Designing a nanobody against archaeal translation initiation factor 2 subunit beta

The site on this archaeal translation initiation factor 2 subunit beta poses a problem of mixed chemistry. Aromatic and aliphatic side chains on its helices and strands lie among acidic residues and a lysine-bearing loop. A binder has to cover the oily surfaces without stranding the charges away from water or a partner.

Target sequence: MATSEGFMSYDELLERGYSLLPKRRKRSQGERFVLPSFEVSKVGKKVYIHNFKEVADLLNRDPPVLLRFILREIALPGVYENGVAVIHGEVSPQTLNKLLERFFNEYVKCPVCNAPDTFLVKEKKFMYIKCMACGAVSPVKPF

Starting nanobody (VHH): DVQLQASGGGSVQAGGSLRLSCVASQNITDNNLLGWYRQVPGSQRERVALIHNDDTDYAGSVEGRFTISRDNAKNSIYLQMNNLKPEDSAVYYCRALIGGEYWGQGTQVTVSS

Co-folded model of the target and the binder:
Amino acid sequence: MATSEGFMSYDELLERGYSLLPKRRKRSQGERFVLPSFEVSKVGKKVYIHNFKEVADLLNRDPPVLLRFILREIALPGVYENGVAVIHGEVSPQTLNKLLERFFNEYVKCPVCNAPDTFLVKEKKFMYIKCMACGAVSPVKPF
Amino acid sequence: DVQLQASGGGSVQAGGSLRLSCVASQNITDNNLLGWYRQVPGSQRERVALIHNDDTDYAGSVEGRFTISRDNAKNSIYLQMNNLKPEDSAVYYCRALIGGEYWGQGTQVTVSS
């Protein structure tokens, strides 16, 4: 489905068709999307995001993709293991939640119809979102 | 819906040049991701060139010989193909992400030895 980095590869879409697109529970008409907060704890010099998989799933994104964005923005190393993101360094929950909101607004929310029902496609050095609600395809800044 | 009309294909000798054109039925902007692809019967479609804003990407086999460009005033996407080789023979398709994903009908390029 996705690349080893968790992006949807356009080459796979060309070769195998759009049947490779992730399937996700469709929201009911009238169902409101609410962006959750990360559940964060600090143990020693590490910061844990315990609901990381659940948040990534809500955004219809592979956890490595969401983590890559966060780690790049805070310039800290980290790993994703078994539903939990582990950041090797100090970062506040407030900073992490602001990054989540920014990721949502820049990389998840459709700029045409504002629906969150999108997925992220990488094609060479270019990146764009594809909206399942309205069909729009919108380029975004690659990360 | 956006329609893309490709043209400019033909037959040339190896070492020759062709310029492909693709006209869109809607305005194009710098922020649209545009490209050219090609396909030989029996093979999968291959990405040739992409352009978005001022940034381009080329397949290794055509780099230095092909140039993608766009003219927003004419709603047009171009592929200048120089120093053509027999292995460049294919149907060439333009592609545009203009709100949605759209493809041209293709134009045949045939390069003789």

All structures and binding outcomes here are predictions, with no measured affinities behind them. Residues are numbered sequentially along each chain, not by an antibody scheme. Each variant is built from, and compared with, the best design so far, called the reference.

1. What does p.Gly100Phe do in the binder's CDR3 loop, where the glycine only grazes target Gly135 and Val137? Result: the variant ranks better and becomes the reference. Phe100 lies against target Gly135 and Ala136, and binder Leu50 gains contact with target Lys124. Such small target residues leave their backbone accessible, and the ring probably covers surface that glycine leaves bare.

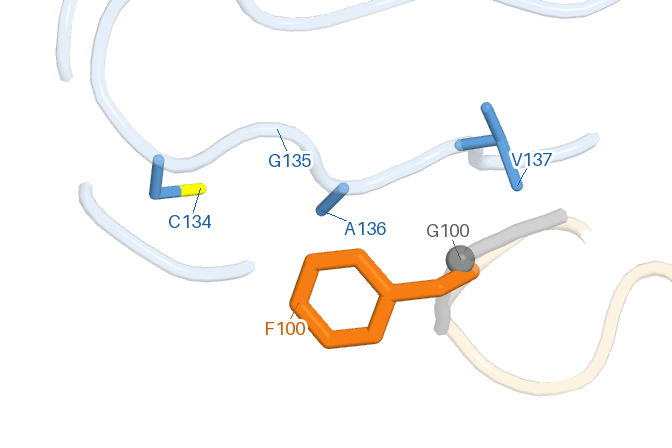
The change p.Gly100Phe near target Gly135, Ala136 and Val137, with the old side chain gray, the new one orange and target residues blue. In every panel, a dashed line is a polar contact in that particular model; the text goes by what most predictions agree on, which may be fewer bonds.

2. Binder His52, in CDR2, rests against target Phe126 and Pro139. How does p.His52Ile fare? Result: it ranks far worse, with no reliable binding arrangement, so histidine stays. Although both target neighbors are nonpolar, a branched aliphatic group may be a poor substitute for a flat ring between them.

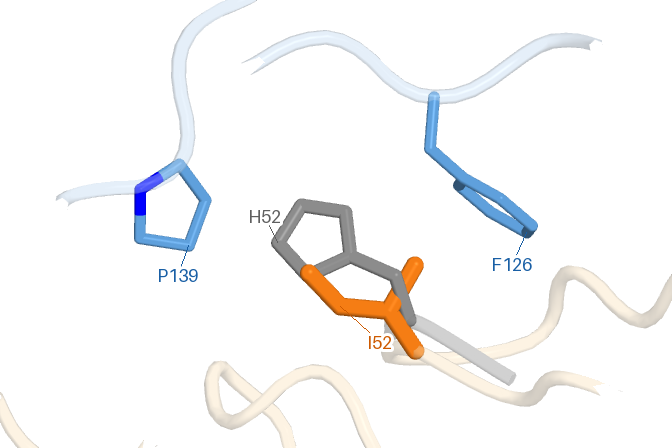
Position 52 with p.His52Ile, beside target Phe126 and Pro139.

3. What follows from p.Asp57Val in CDR2, where the aspartate touches target Lys124 and Phe126? Result: the change is predicted to weaken binding and is dropped. Val57 keeps both neighbors and adds target Lys125, while binder Leu50 loses target Lys124. Removing a negative charge beside two lysines plausibly costs more than the added packing returns.

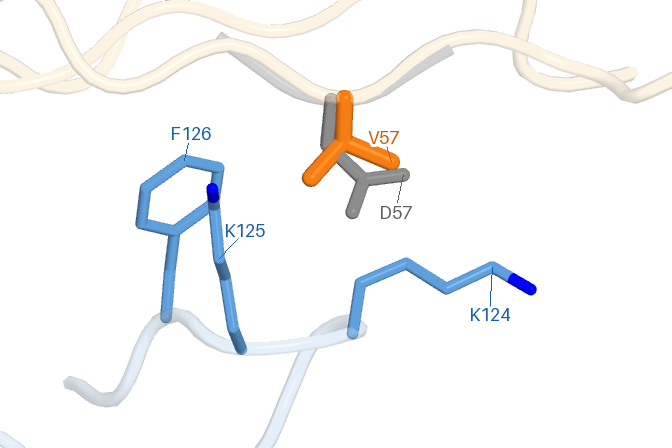
The change p.Asp57Val with target Lys124, Lys125 and Phe126.

4. In CDR1, binder Leu33 sits against target Phe126 and Tyr128. What is the effect of p.Leu33Pro? Result: the variant ranks better and is the new reference. Pro33 keeps target Tyr128 and trades Phe126 for Pro139. Binder Gln44 gains a hydrogen bond to target Glu15, while binder Tyr37 loses contact with target Tyr10 and binder Arg95 loses its hydrogen bond to target Tyr128. The compact proline ring may fit this spot more closely, and may also steady the loop.

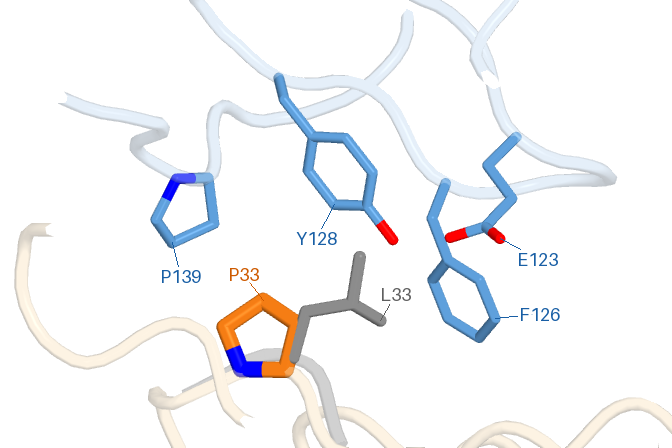
The change p.Leu33Pro among target Glu123, Phe126, Tyr128 and Pro139.

5. How does CDR2 respond to p.Asp55Met + p.Asp57Gly, given that Asp55 now touches target Phe126 and Asp57 touches target Lys124? Result: the pair ranks far worse and is discarded, yielding no dependable model of the complex. Two negative charges vanish near the target's lysines, and glycine may loosen the backbone, but the effects cannot be separated.

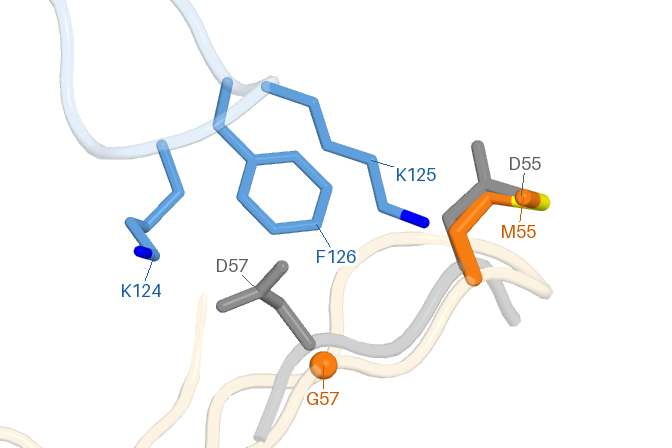
The changes p.Asp55Met + p.Asp57Gly, superimposed on the reference pose, with target Lys124, Lys125 and Phe126.

6. Binder His52 still contacts target Phe126 and Pro139. What happens with p.His52Ser? Result: predicted binding weakens, and the reference stands. Ser52 reaches Phe126 but not Pro139, and binder Gln44 loses its hydrogen bond to target Glu15. Serine seems too short to span the two rings. Since the larger isoleucine does worse still, shape or polarity probably matters as well as size.

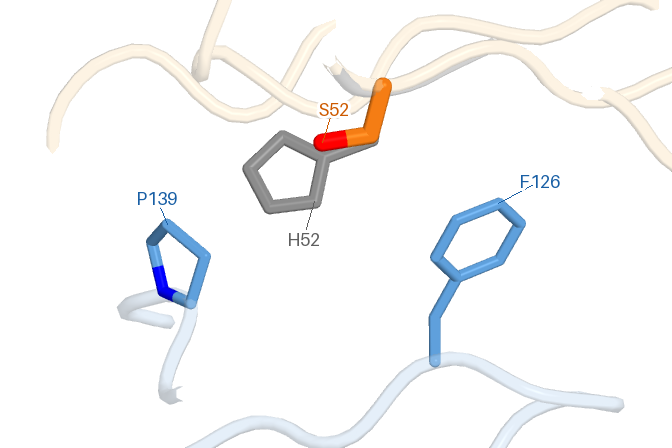
The change p.His52Ser next to target Phe126 and Pro139.

7. Binder Pro33 meets target Tyr128 and Pro139, while Gly99 in CDR3 forms a backbone-to-backbone hydrogen bond with target Val137. What does p.Pro33Ala + p.Gly99Leu do? Result: this variant ranks far worse, cannot be placed on the target with confidence, and is set aside. Alanine gives up proline's rigidity and some packing surface, and leucine might crowd the backbone pairing. Either could be responsible.

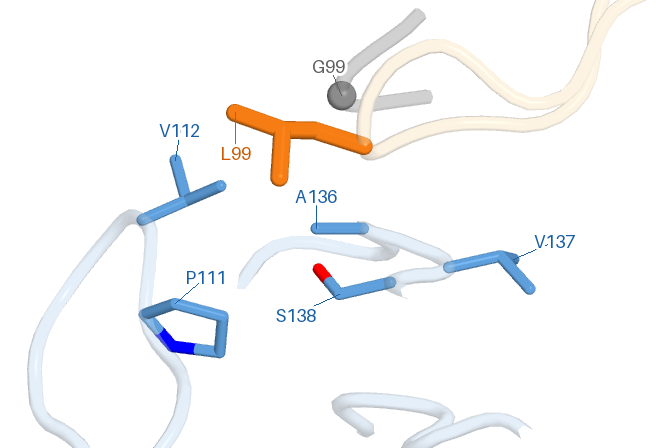
The change p.Gly99Leu, superimposed on the reference pose, near target Pro111, Val112, Ala136, Val137 and Ser138.

8. Where does p.Pro33Lys lead, replacing the CDR1 ring that lies against target Tyr128 and Pro139? Result: binding is predicted to weaken greatly, with no trustworthy pose, so proline remains. A long, charged side chain probably suits this largely nonpolar spot poorly, since shielding its amino group from water is costly.

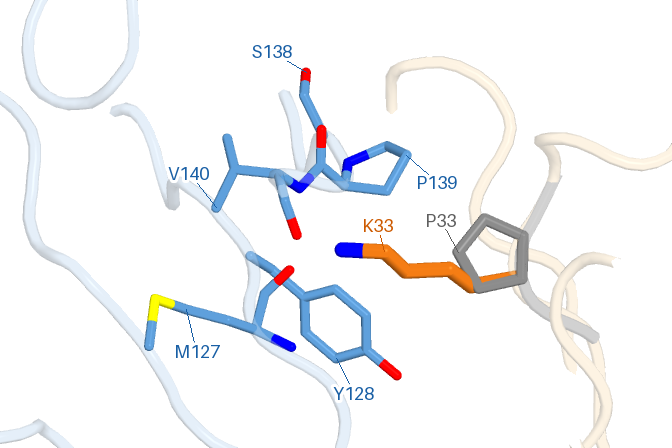
The change p.Pro33Lys, superimposed on the reference pose, with target Met127, Tyr128, Ser138, Pro139 and Val140.

9. In CDR3, Arg95 forms a salt bridge with target Glu123 and both packs against and hydrogen-bonds to target Tyr10, while Gly99 pairs with the backbone of target Val137. How does p.Arg95Ile + p.Gly99Ile compare? Result: it ranks far worse and is not kept, and its placement is uncertain. Isoleucine cannot supply arginine's charge or side-chain hydrogen bonds, which is a likely cost, though the change at 99 may contribute.

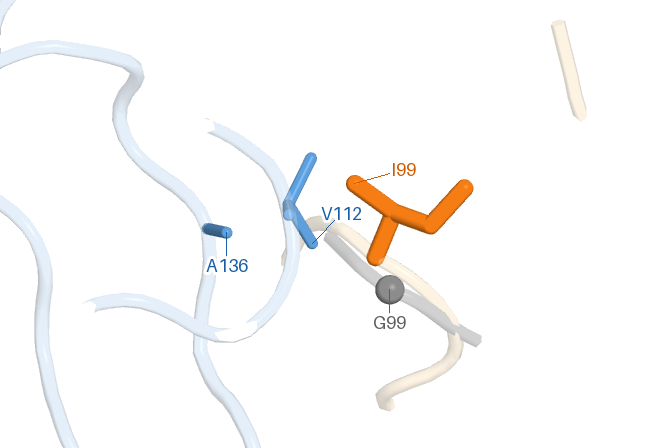
The change p.Gly99Ile, superimposed on the reference pose, beside target Val112 and Ala136.

10. What about p.Arg95Met alone, at the residue linking target Tyr10 and Glu123? Result: the variant ranks far worse, giving no credible docking, and arginine is retained. Methionine preserves much of the length and flexibility but lacks the charged tip. This single change suggests that the polar bonds to the glutamate and tyrosine are central to arginine's role.

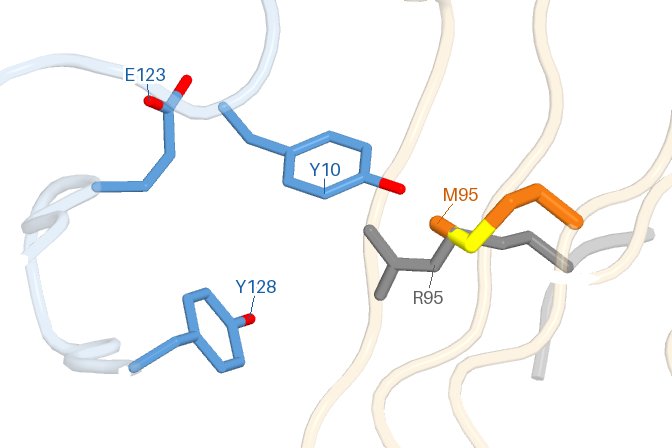
The change p.Arg95Met with target Tyr10, Glu123 and Tyr128.

11. Binder Leu50, in CDR2, nestles against target Glu123, Lys124 and Phe126. What comes of p.Leu50Arg? Result: a large weakening of binding is predicted, with no well-defined complex, and leucine stays. Target Glu123 might look like a partner, but it already pairs with binder Arg47 and Arg95. Another positive charge, close to target Lys124 too, probably brings repulsion and crowding.

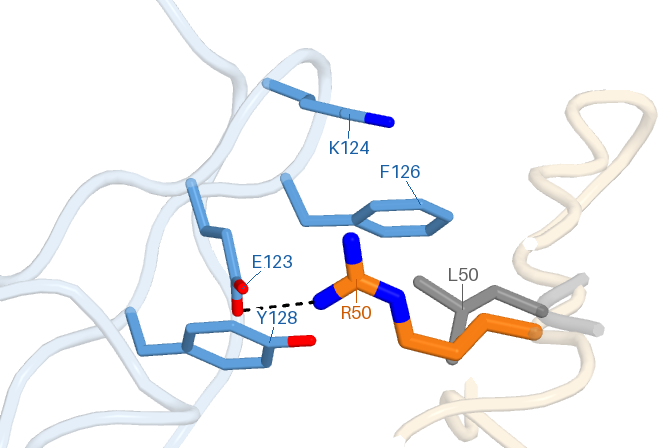
The change p.Leu50Arg amid target Glu123, Lys124, Phe126 and Tyr128.

12. How does p.Asp55Gln affect the design, where the CDR2 aspartate touches target Phe126? Result: the variant ranks about the same, and the reference keeps Asp55. Gln55 makes the same contact. The starting design's salt bridge from Asp55 to target Lys125 is already absent in the reference, which may explain why the charge is dispensable.

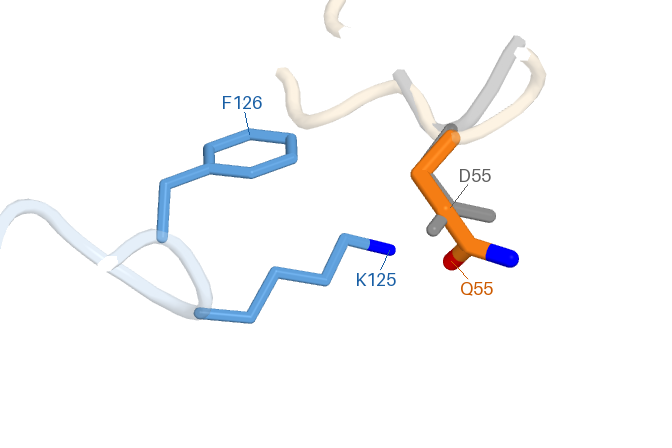
The change p.Asp55Gln beside target Lys125 and Phe126.

13. Binder Arg95 engages target Tyr10 and Glu123, and its CDR3 neighbor Leu97 leans on target Tyr128 and Val137. What is the outcome of p.Arg95Val + p.Leu97Val? Result: the pair ranks far worse, lacks a reliable pose, and is dropped. Losing arginine could suffice, as variant 10 suggests, so little can be concluded about the shorter side chain at 97.

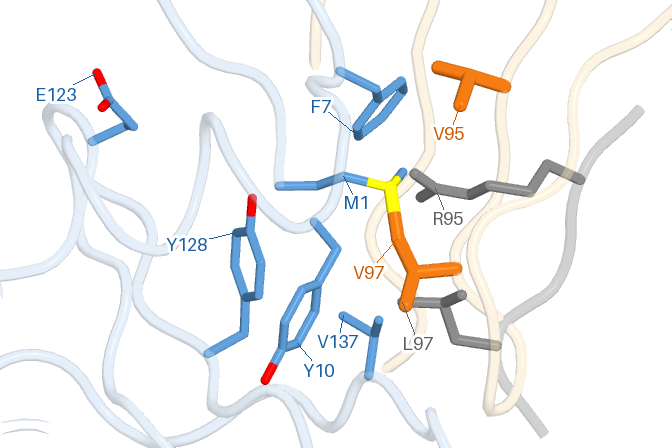
The changes p.Arg95Val + p.Leu97Val, with target residues including Tyr10, Glu123, Tyr128 and Val137.

14. What does p.Leu97Met + p.Gly99Gln do in CDR3, where Leu97 touches target Tyr128 and Val137 and Gly99 bonds to the Val137 backbone? Result: the pair is predicted to strengthen binding and becomes the reference. Met97 keeps leucine's contacts and also reaches target Tyr10. Gln99 preserves the backbone bond and adds packing against target Val112, although binder Gln44 loses its hydrogen bond to target Glu15. Longer, flexible side chains plausibly fill spare room, but neither change can be credited alone. Position 99 evidently need not be glycine.

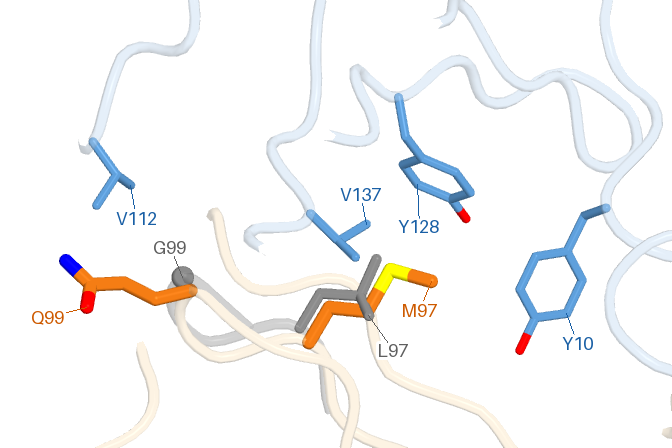
The changes p.Leu97Met + p.Gly99Gln with target Tyr10, Val112, Tyr128 and Val137.

15. Binder Gln99 now contacts target Val112 and the Val137 backbone, and Phe100 covers target Gly135 and Ala136. How does p.Gln99Met + p.Phe100Glu fare? Result: it ranks far worse, with no convincing arrangement on the target, and both residues stay as they are. Replacing the ring with a carboxylate probably sacrifices the packing gained in variant 1, though methionine's share in the loss is unknown.

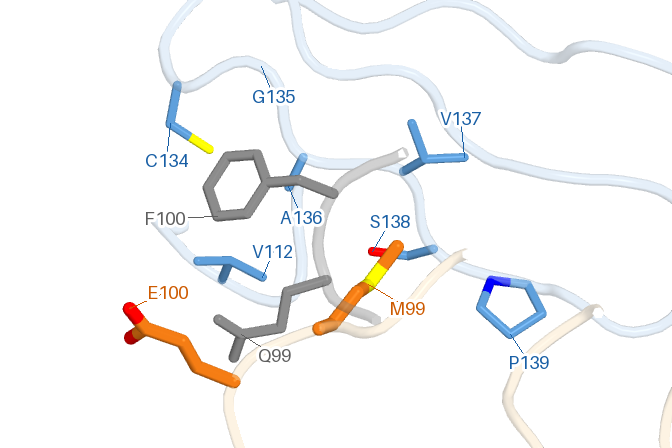
The changes p.Gln99Met + p.Phe100Glu, superimposed on the reference pose, near target Val112 and the stretch from Cys134 to Pro139.

16. In CDR1, Asn31 just brushes target Pro139, and in CDR2, Asp55 touches target Phe126. What follows from p.Asn31Leu + p.Asp55Glu? Result: predicted binding is much weaker, the pose is unresolved, and the reference is unchanged. These modest contacts do not explain so large a loss. Tolerance of the similarly sized glutamine at 55 casts some suspicion on Leu31, but that change is not tested alone.

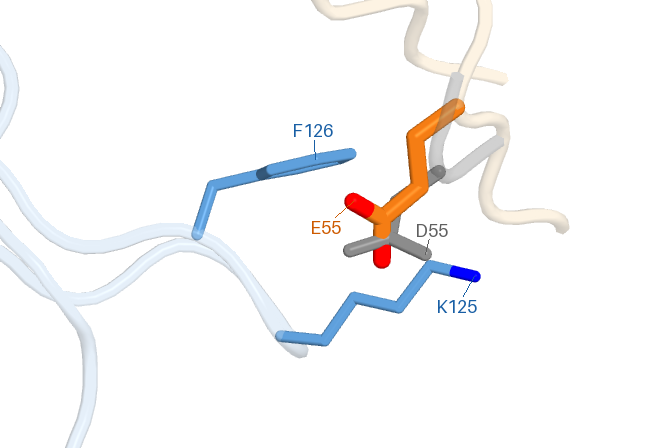
The change p.Asp55Glu near target Lys125 and Phe126.

17. What happens with p.Pro33Leu + p.Thr56Val, when Pro33 meets target Tyr128 and Pro139, and Thr56 in CDR2 has a backbone hydrogen bond with target Lys125? Result: the variant ranks far worse and is not carried forward. Leu33 returns to target Phe126 and Tyr128, leaving Pro139, while Val56 keeps the hydrogen bond. Binder Asp57 gains target Phe126, but binder Met97 loses target Tyr10 and framework Trp103 loses target Leu14. Undoing variant 4 may shift the binder away from the target's helix, although valine could also contribute.

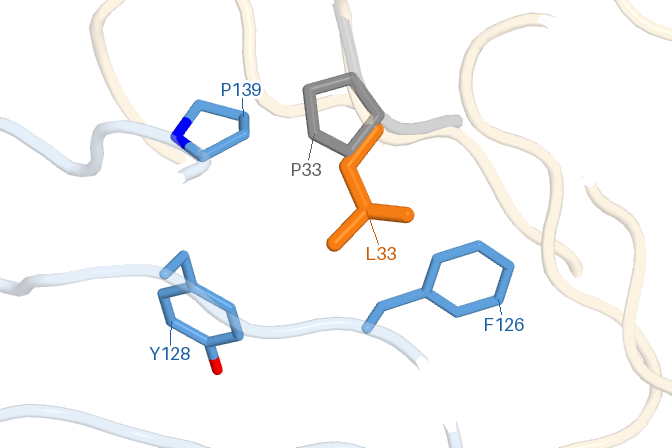
The change p.Pro33Leu with target Phe126, Tyr128 and Pro139.

18. Binder Phe100 lies over target Gly135 and Ala136. What is the effect of p.Phe100Tyr? Result: predicted binding is essentially unchanged, and phenylalanine stays. Tyr100 covers the same residues, suggesting that the ring does the work and the hydroxyl adds little.

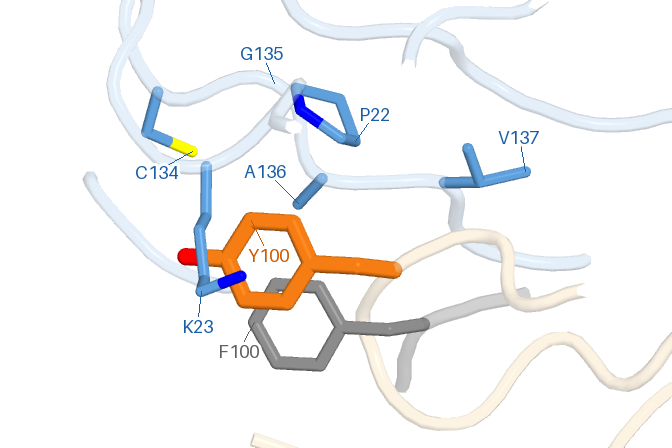
The change p.Phe100Tyr near target Pro22, Lys23 and the stretch from Cys134 to Val137.

The best design overall is variant 14, which carries p.Leu33Pro + p.Leu97Met + p.Gly99Gln + p.Gly100Phe. It ranks far better than the starting nanobody, and its interface is predicted with moderate confidence.

Final sequence: DVQLQASGGGSVQAGGSLRLSCVASQNITDNNPLGWYRQVPGSQRERVALIHNDDTDYAGSVEGRFTISRDNAKNSIYLQMNNLKPEDSAVYYCRAMIQFEYWGQGTQVTVSS

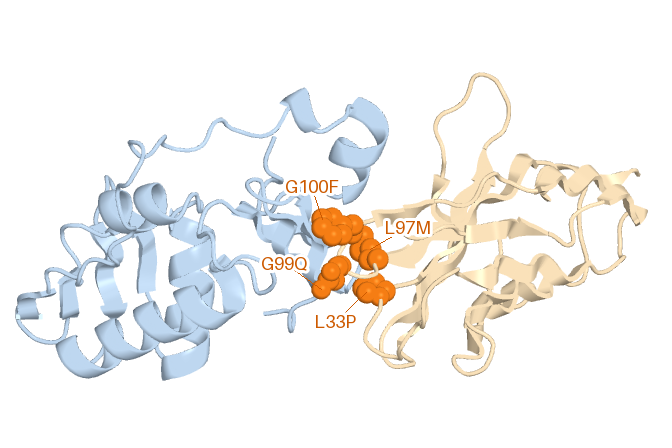
The whole final complex, with the target pale blue, the binder pale orange and side chains that differ from the start as orange spheres.

For this target, the predictions favor a polar anchor surrounded by closely fitted packing. The anchor is binder Arg95, which links target Glu123 and Tyr10. Framework Tyr37 and Arg47 also engage that glutamate, and binder Glu101 bonds to the tyrosine, though those positions are untested.

On the target's Phe126, Tyr128 and Pro139 surface, the favored binder residues are a compact proline at 33, an uncharged leucine at 50 and a histidine ring at 52. Near the target's lysine loop, aspartate is preferred to valine at 57, while 55 accepts aspartate or glutamine. Along the target strand from Gly135 to Val137, the models favor an aromatic ring at 100, either phenylalanine or tyrosine, and the flexible Met97 and Gln99 as a pair, with the backbone bond to Val137 preserved.

The predictions argue against nonpolar replacements for Arg95, positive charges at 33 or 50, and isoleucine or serine at 52. Nonpolar side chains at 99 and glutamate at 100 also warrant caution, although they appear only in combination with other changes.